Side-chain changes in a minibinder against a transglycosylase SLT domain-containing protein

The starting design is a 63-residue minibinder that lays its third helix across several helices and loops of its target, a transglycosylase SLT domain-containing protein from Chromobacteriaceae.

Target sequence: MAKRILLLMLLAWLPAARAEAPPEHFDVRRTANCALDASDRFGVPYLLLMALKVKESGVQFSNPYVTGRNSNGSVDISYWQINDFWLPKLARYGIDRARLYDPCVNAHVAAWLLSTEVRRRGSWEAGIGAYHSPNPARARPYALHVLKIWASLRQEYPGWG

Starting design: FEGLSAEEIAELQQAYSEELKEIKDDPEVAGSRSGRRQMLVIIFLLILLRVAERKLNGEPPPR

Along helix 3, binder residues Leu40, Ile43, Phe44, Ile47 and Leu48 face a largely nonpolar surface that includes target Tyr46, Met50, Phe61, Leu153, Tyr157 and Trp160. Around it, binder Glu19, Arg37 and Arg50 form salt bridges with target Arg29, Asp37 and Glu156, respectively.

All structures and binding outcomes here are computed predictions, not measurements. Each round alters the template, meaning the best design so far, and is judged against it.

Round 1. With p.Ile43Glu, the modelled complex seems more loosely bound than the starting design. Binder Ile43, on helix 3, rests against the rings of target Tyr157 and Trp160. The variant cannot be placed reliably, so its contacts are unknown, but partly burying a carboxylate there would probably cost it favorable interactions with water. The template keeps isoleucine.

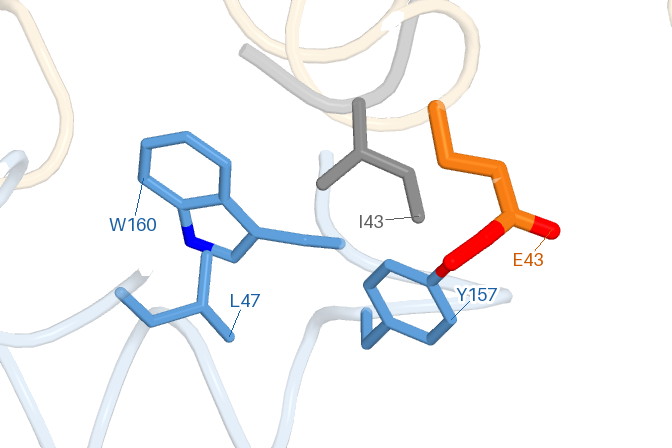
Close-up of p.Ile43Glu, with the old side chain in gray, the new one in orange, and target Leu47, Tyr157 and Trp160 in blue. In every panel, a dashed line is a polar contact in that particular model; a bond that most other predictions lack is treated as absent in the text.

Round 2. For p.Ile47Pro, the prediction is weakened binding relative to the template. Binder Ile47 lies against target Met50, Leu153 and Tyr157, while the variant has no dependable pose. Proline lacks the amide hydrogen that a helix needs for its backbone hydrogen bonds, so it may distort helix 3 within the binding face. The change is dropped.

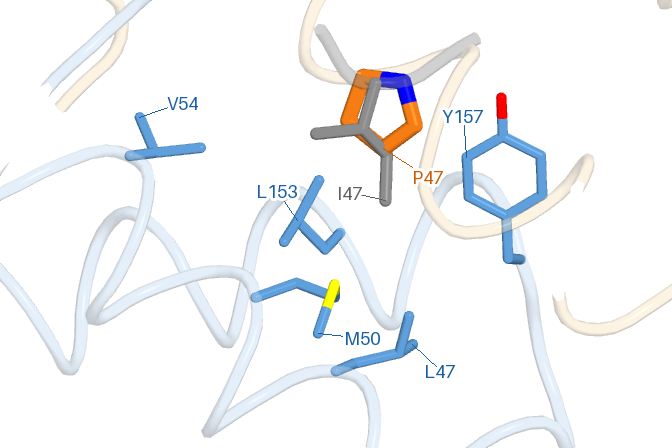
The p.Ile47Pro variant laid onto the template's pose, with target Leu47, Met50, Val54, Leu153 and Tyr157.

Round 3. Assuming the binder acquires p.Glu2Thr and p.Leu46Trp, the complex is expected to be less stable. Binder Glu2, in the N-terminal loop, touches target Gln60 and hydrogen-bonds to target Ser62, while binder Leu46 on helix 3 only grazes target Tyr157. The variant's placement is uncertain. A lost hydrogen bond or an awkwardly large indole could be responsible, and neither change is kept.

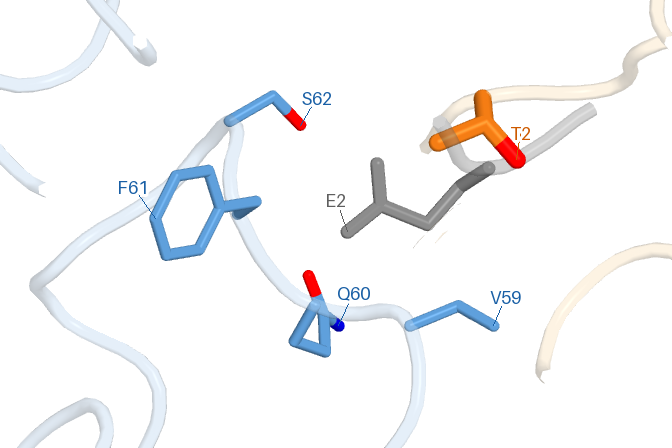
The p.Glu2Thr change, with the variant laid onto the template's pose beside target Val59, Gln60, Phe61 and Ser62.

Round 4. Upon p.Leu45Phe and p.Leu46Ile, the complex is predicted to form less readily. In the template, binder Leu45 meets target Val28 and Arg29, and binder Leu46 hardly reaches the target. No trustworthy pose emerges for the variant. A rigid ring may fit poorly, and beta-branched isoleucine suits a helix less well than leucine, but these effects cannot be separated. Both leucines stay.

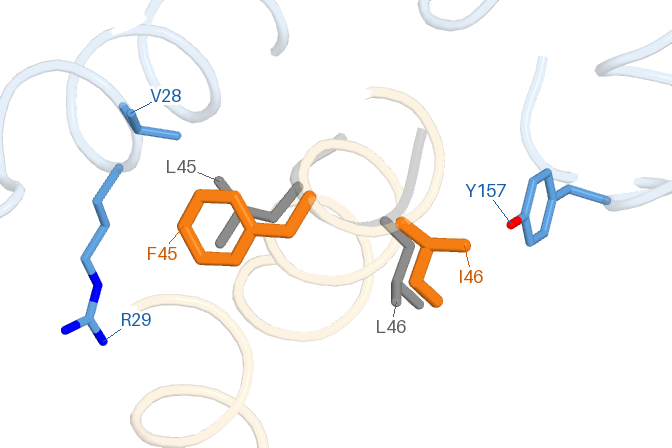
Close-up of p.Leu45Phe and p.Leu46Ile with target Val28, Arg29 and Tyr157.

Round 5. With p.Ile47Trp, predicted engagement of the target intensifies. Isoleucine touches target Met50, Leu153 and Tyr157; tryptophan keeps Leu153, reaches target Val54, Ile149 and Ser152, and hydrogen-bonds to that serine. An indole offers a broad nonpolar face and an NH donor, which plausibly suits a hydrophobic patch with a hydroxyl beside it. The pose also shifts: binder Arg33 and Arg37 gain salt bridges to target Asp40, and binder Phe1 meets target His25. Hydrogen bonds to target Asn33 and Tyr46 are lost, as is the contact of binder Val41 with target Arg29. The benefit may therefore reflect the whole rearrangement. This variant becomes the template.

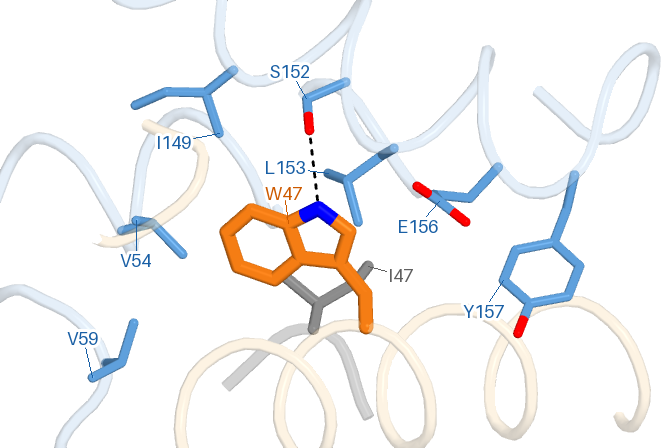
Close-up of p.Ile47Trp with target Val54, Val59, Ile149, Ser152, Leu153, Glu156 and Tyr157.

Round 6. Carrying p.Ile43His and p.Pro62Ser, the binder is improved in predicted binding. Binder His43 retains isoleucine's contacts with target Tyr157 and Trp160 and adds a backbone hydrogen bond to that tyrosine. In the binder's C-terminal loop, Pro62 just brushes target Ser152, and its replacement finds no lasting contact. Binder Phe44 also loses touch with target Val54. The contacts suggest that histidine, an aromatic ring able to hydrogen-bond, is the useful change, but neither is tested alone. Both are carried forward.

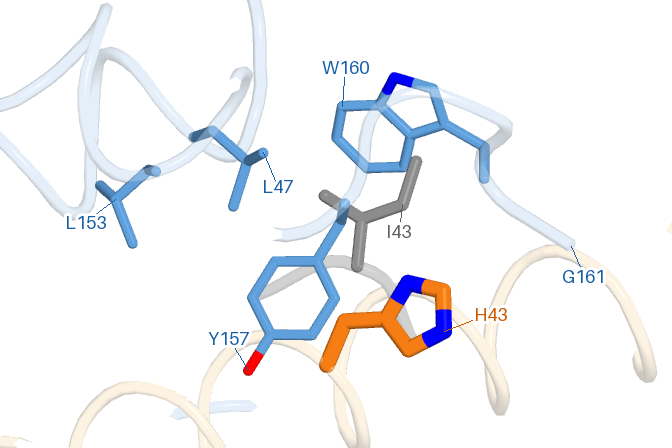
Close-up of p.Ile43His with target Leu47, Leu153, Tyr157, Trp160 and Gly161.

Round 7. With p.Glu19Gln, the computed complex seems more loosely bound. Binder Glu19, on helix 1, forms a salt bridge with target Arg29, which glutamine scarcely contacts. Because the two side chains are nearly the same size, the missing charge is the likely cause. A new contact between binder Arg36 and target Trp160 does not compensate, and glutamate stays.

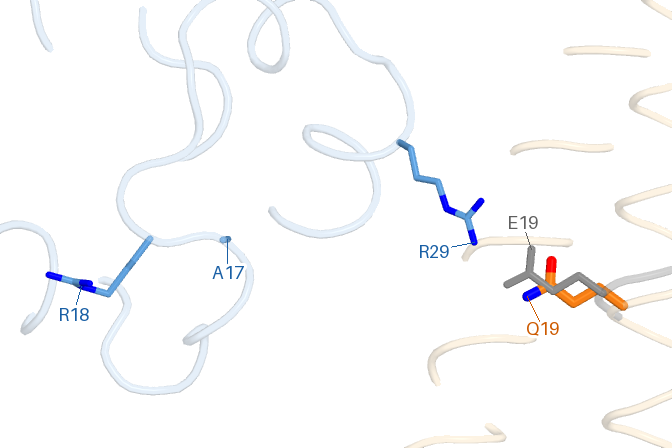
Close-up of p.Glu19Gln with target Ala17, Arg18 and Arg29.

Round 8. For p.Glu19Leu with p.His43Met, the prediction is weakened binding. The pose shifts, and binder Leu19 lies against target Leu8 and Ala12 with no salt bridge. Binder Met43 still touches target Tyr157 and Trp160 but lacks the backbone hydrogen bond. Both changes give up a polar interaction, which may explain the result, although other contacts move too and neither change can be singled out. The template stands.

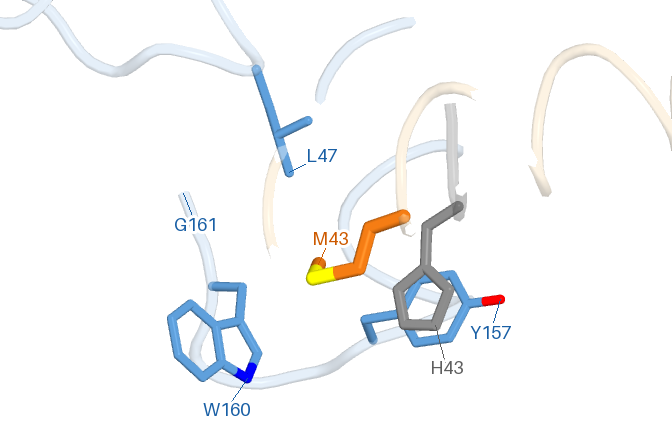
Close-up of p.His43Met with target Leu47, Tyr157, Trp160 and Gly161.

Round 9. If the binder acquires p.Phe44Met, the complex is expected to be less stable. Binder Phe44 sits in the middle of the binding face against target Met50, Phe61 and Leu153. Methionine exchanges target Phe61 for Tyr46, and binder Trp47 loses both its contact with target Val54 and its hydrogen bond to target Ser152. The rigid phenyl ring may thus help seat the tryptophan one turn away. New contacts between the binder's N-terminus and target Val59 do not make up the difference, so Phe44 remains.

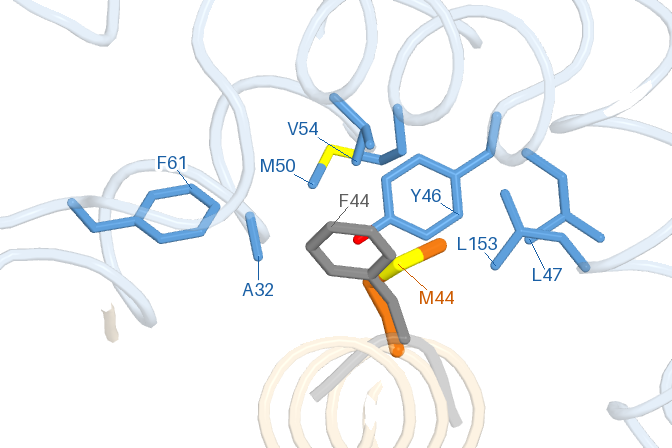
Close-up of p.Phe44Met with target Ala32, Tyr46, Leu47, Met50, Val54, Phe61 and Leu153.

Round 10. Upon p.Glu19Tyr, the complex is predicted to form less readily. Tyrosine gives up the salt bridge and touches target Leu10, while the pose shifts and binder Leu45 leaves target Val28 and Arg29. As with glutamine and leucine, an uncharged side chain appears to be a poor substitute for the ion pair. The change is not kept.

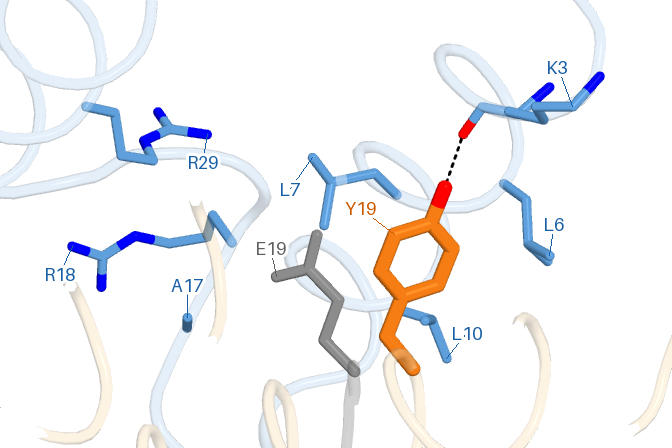
Close-up of p.Glu19Tyr with target Lys3, Leu6, Leu7, Leu10, Ala17, Arg18 and Arg29.

Round 11. With p.Glu2Asp and p.Phe44Leu, predicted engagement of the target wanes sharply. Binder Asp2 keeps the contact with target Gln60, whereas binder Leu44 touches target Tyr46 and Met50 but loses Phe61 and Leu153. Binder Val41 and Leu45 also lose contacts, though binder Phe1 gains a backbone hydrogen bond to target Val59. Removing the ring is a plausible cause, in line with round 9, but the shorter acid may contribute to the large drop. Both changes are discarded.

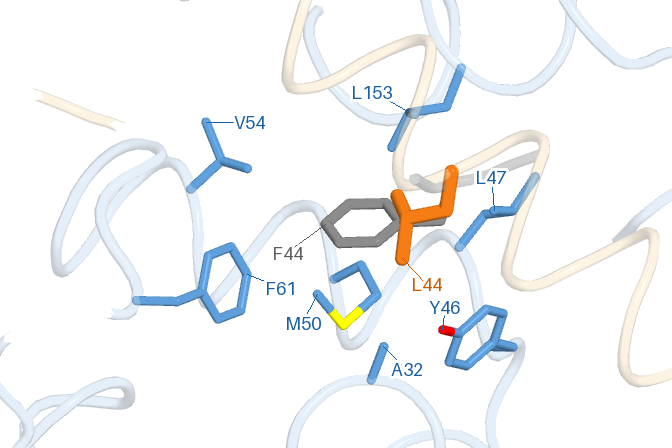
Close-up of p.Phe44Leu with target Ala32, Tyr46, Leu47, Met50, Val54, Phe61 and Leu153.

Round 12. Carrying p.Lys55Tyr, the binder is impaired in predicted binding. Binder Lys55, late in helix 3, only skims target Val59, and tyrosine has no consistent partner on the target. The contacts do not explain this result. Lysine stays.

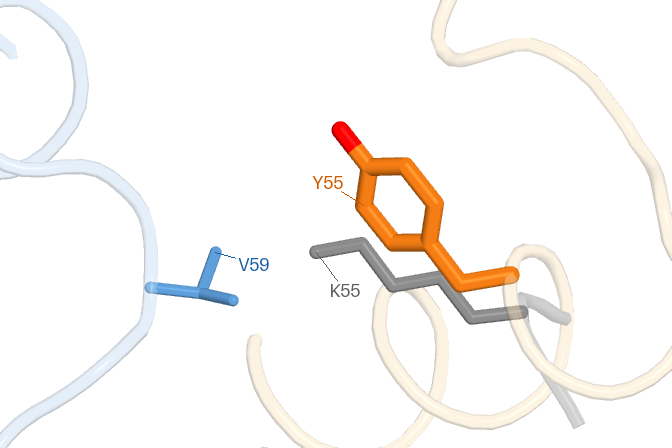
Close-up of p.Lys55Tyr with target Val59.

Round 13. With p.Arg63Tyr, the modelled complex seems more tightly bound. In the template, the binder's last residue has no settled contact, but tyrosine lies against target Val54 and Ile149. Its ring probably covers more of the nonpolar patch used by binder Trp47. Binder His43 also gains a contact with target Leu47 and a hydrogen bond to the backbone of target Leu153. This variant becomes the template.

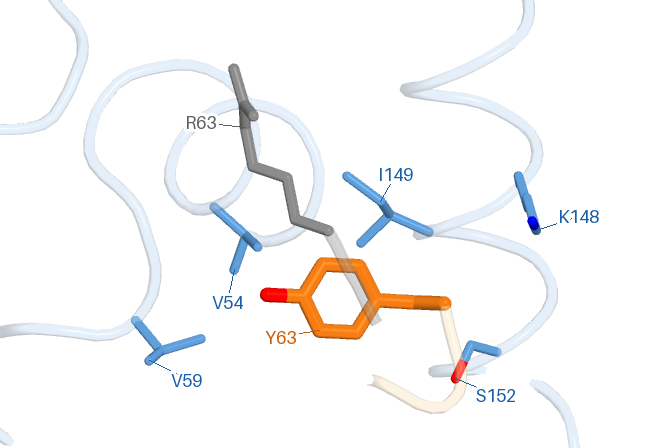
The p.Arg63Tyr change, with the old binder laid onto the new pose beside target Val54, Val59, Lys148, Ile149 and Ser152.

Round 14. For p.Leu48Ala, the prediction is improved binding. Binder Leu48, on helix 3, touches target Val59 and Phe61, and alanine keeps only Val59. Binder Phe1 now reaches target Phe61 and forms a backbone-to-backbone hydrogen bond with target Val59, which binder Glu2 also contacts. The smaller side chain may leave room for the binder's N-terminus to settle against this target loop, outweighing the contact lost between binder Tyr63 and target Val54. Alanine is carried forward.

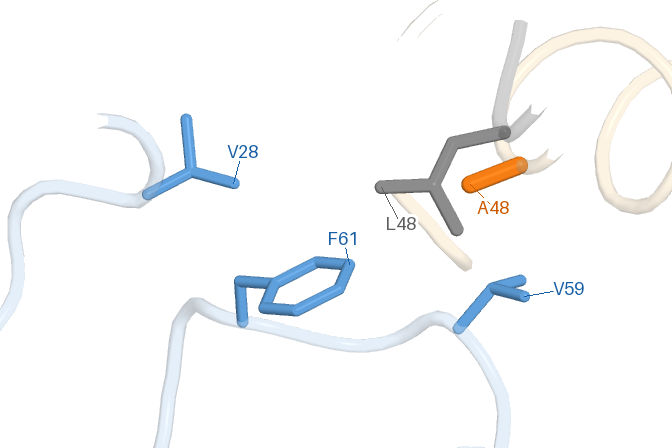
Close-up of p.Leu48Ala with target Val28, Val59 and Phe61.

Round 15. Assuming the binder acquires p.Phe1Met, the complex is expected to be about as stable as before. Methionine preserves the contacts with target Val28 and Phe61 and the backbone hydrogen bond with target Val59, against which it also rests. Either nonpolar side chain seems adequate at this loop position. The template keeps phenylalanine.

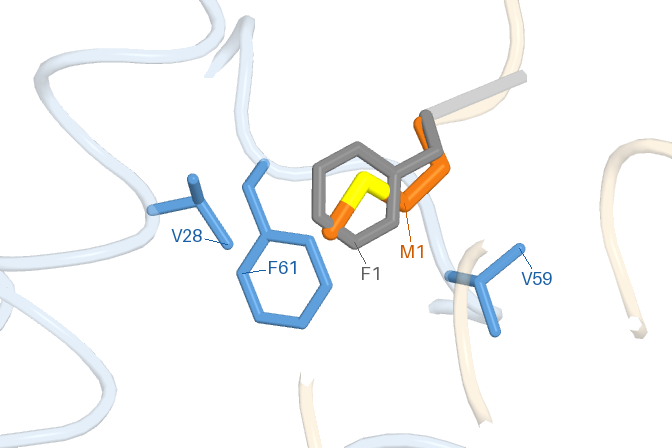
Close-up of p.Phe1Met with target Val28, Val59 and Phe61.

Round 16. Upon p.Met39Lys, the complex is predicted to form about as readily. Binder Met39, on helix 3, leans on target Trp160, which lysine only grazes. That contact apparently contributes little, perhaps because it lies at the rim, where a charge can remain in water. The template is unchanged.

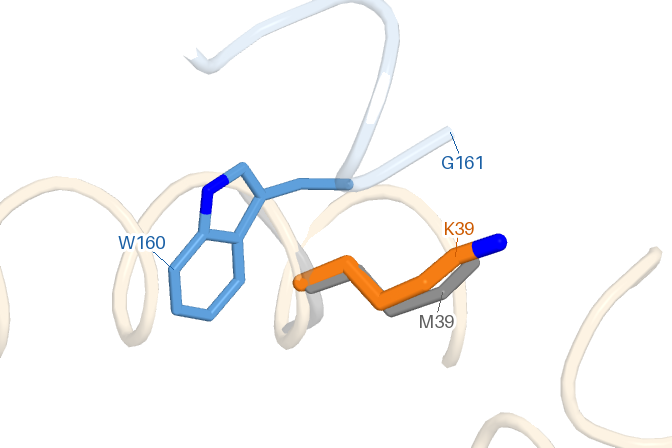
Close-up of p.Met39Lys with target Trp160 and Gly161.

The best design overall is the template from round 14, which carries p.Ile43His, p.Ile47Trp, p.Leu48Ala, p.Pro62Ser and p.Arg63Tyr. Its predicted binding is far better than that of the starting design, and its interface is modelled with confidence.

Final design: FEGLSAEEIAELQQAYSEELKEIKDDPEVAGSRSGRRQMLVIHFLLWALRVAERKLNGEPPSY

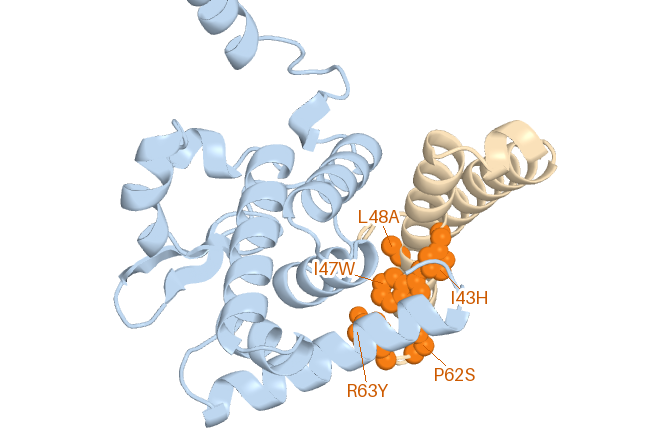
The whole final complex, with the target in pale blue, the binder in pale orange, and side chains that differ from the start as orange spheres.

For this target, the predictions favor an aromatic center on helix 3: binder Phe44 against target Met50, Val54, Phe61 and Leu153, and binder Trp47 beside target Ile149, hydrogen-bonded to target Ser152. At binder position 43 they favor a side chain that both packs and hydrogen-bonds, although histidine is only introduced together with binder Ser62, which itself bonds to target Ser152 in the final model. They also favor a small residue at binder position 48, tyrosine at 63, and an acid at 19 facing target Arg29. Binder Arg33, Arg37 and Arg50 pair with target acids, but are not varied. Binder position 1 accepts phenylalanine or methionine, and 39 methionine or lysine.

The predictions disfavor an uncharged residue at binder position 19, glutamate at 43, a nonaromatic replacement at 44, proline at 47 and tyrosine at 55. The changes at binder positions 2, 45 and 46 also fare poorly in the models, but they appear only in pairs, so their individual effects remain open.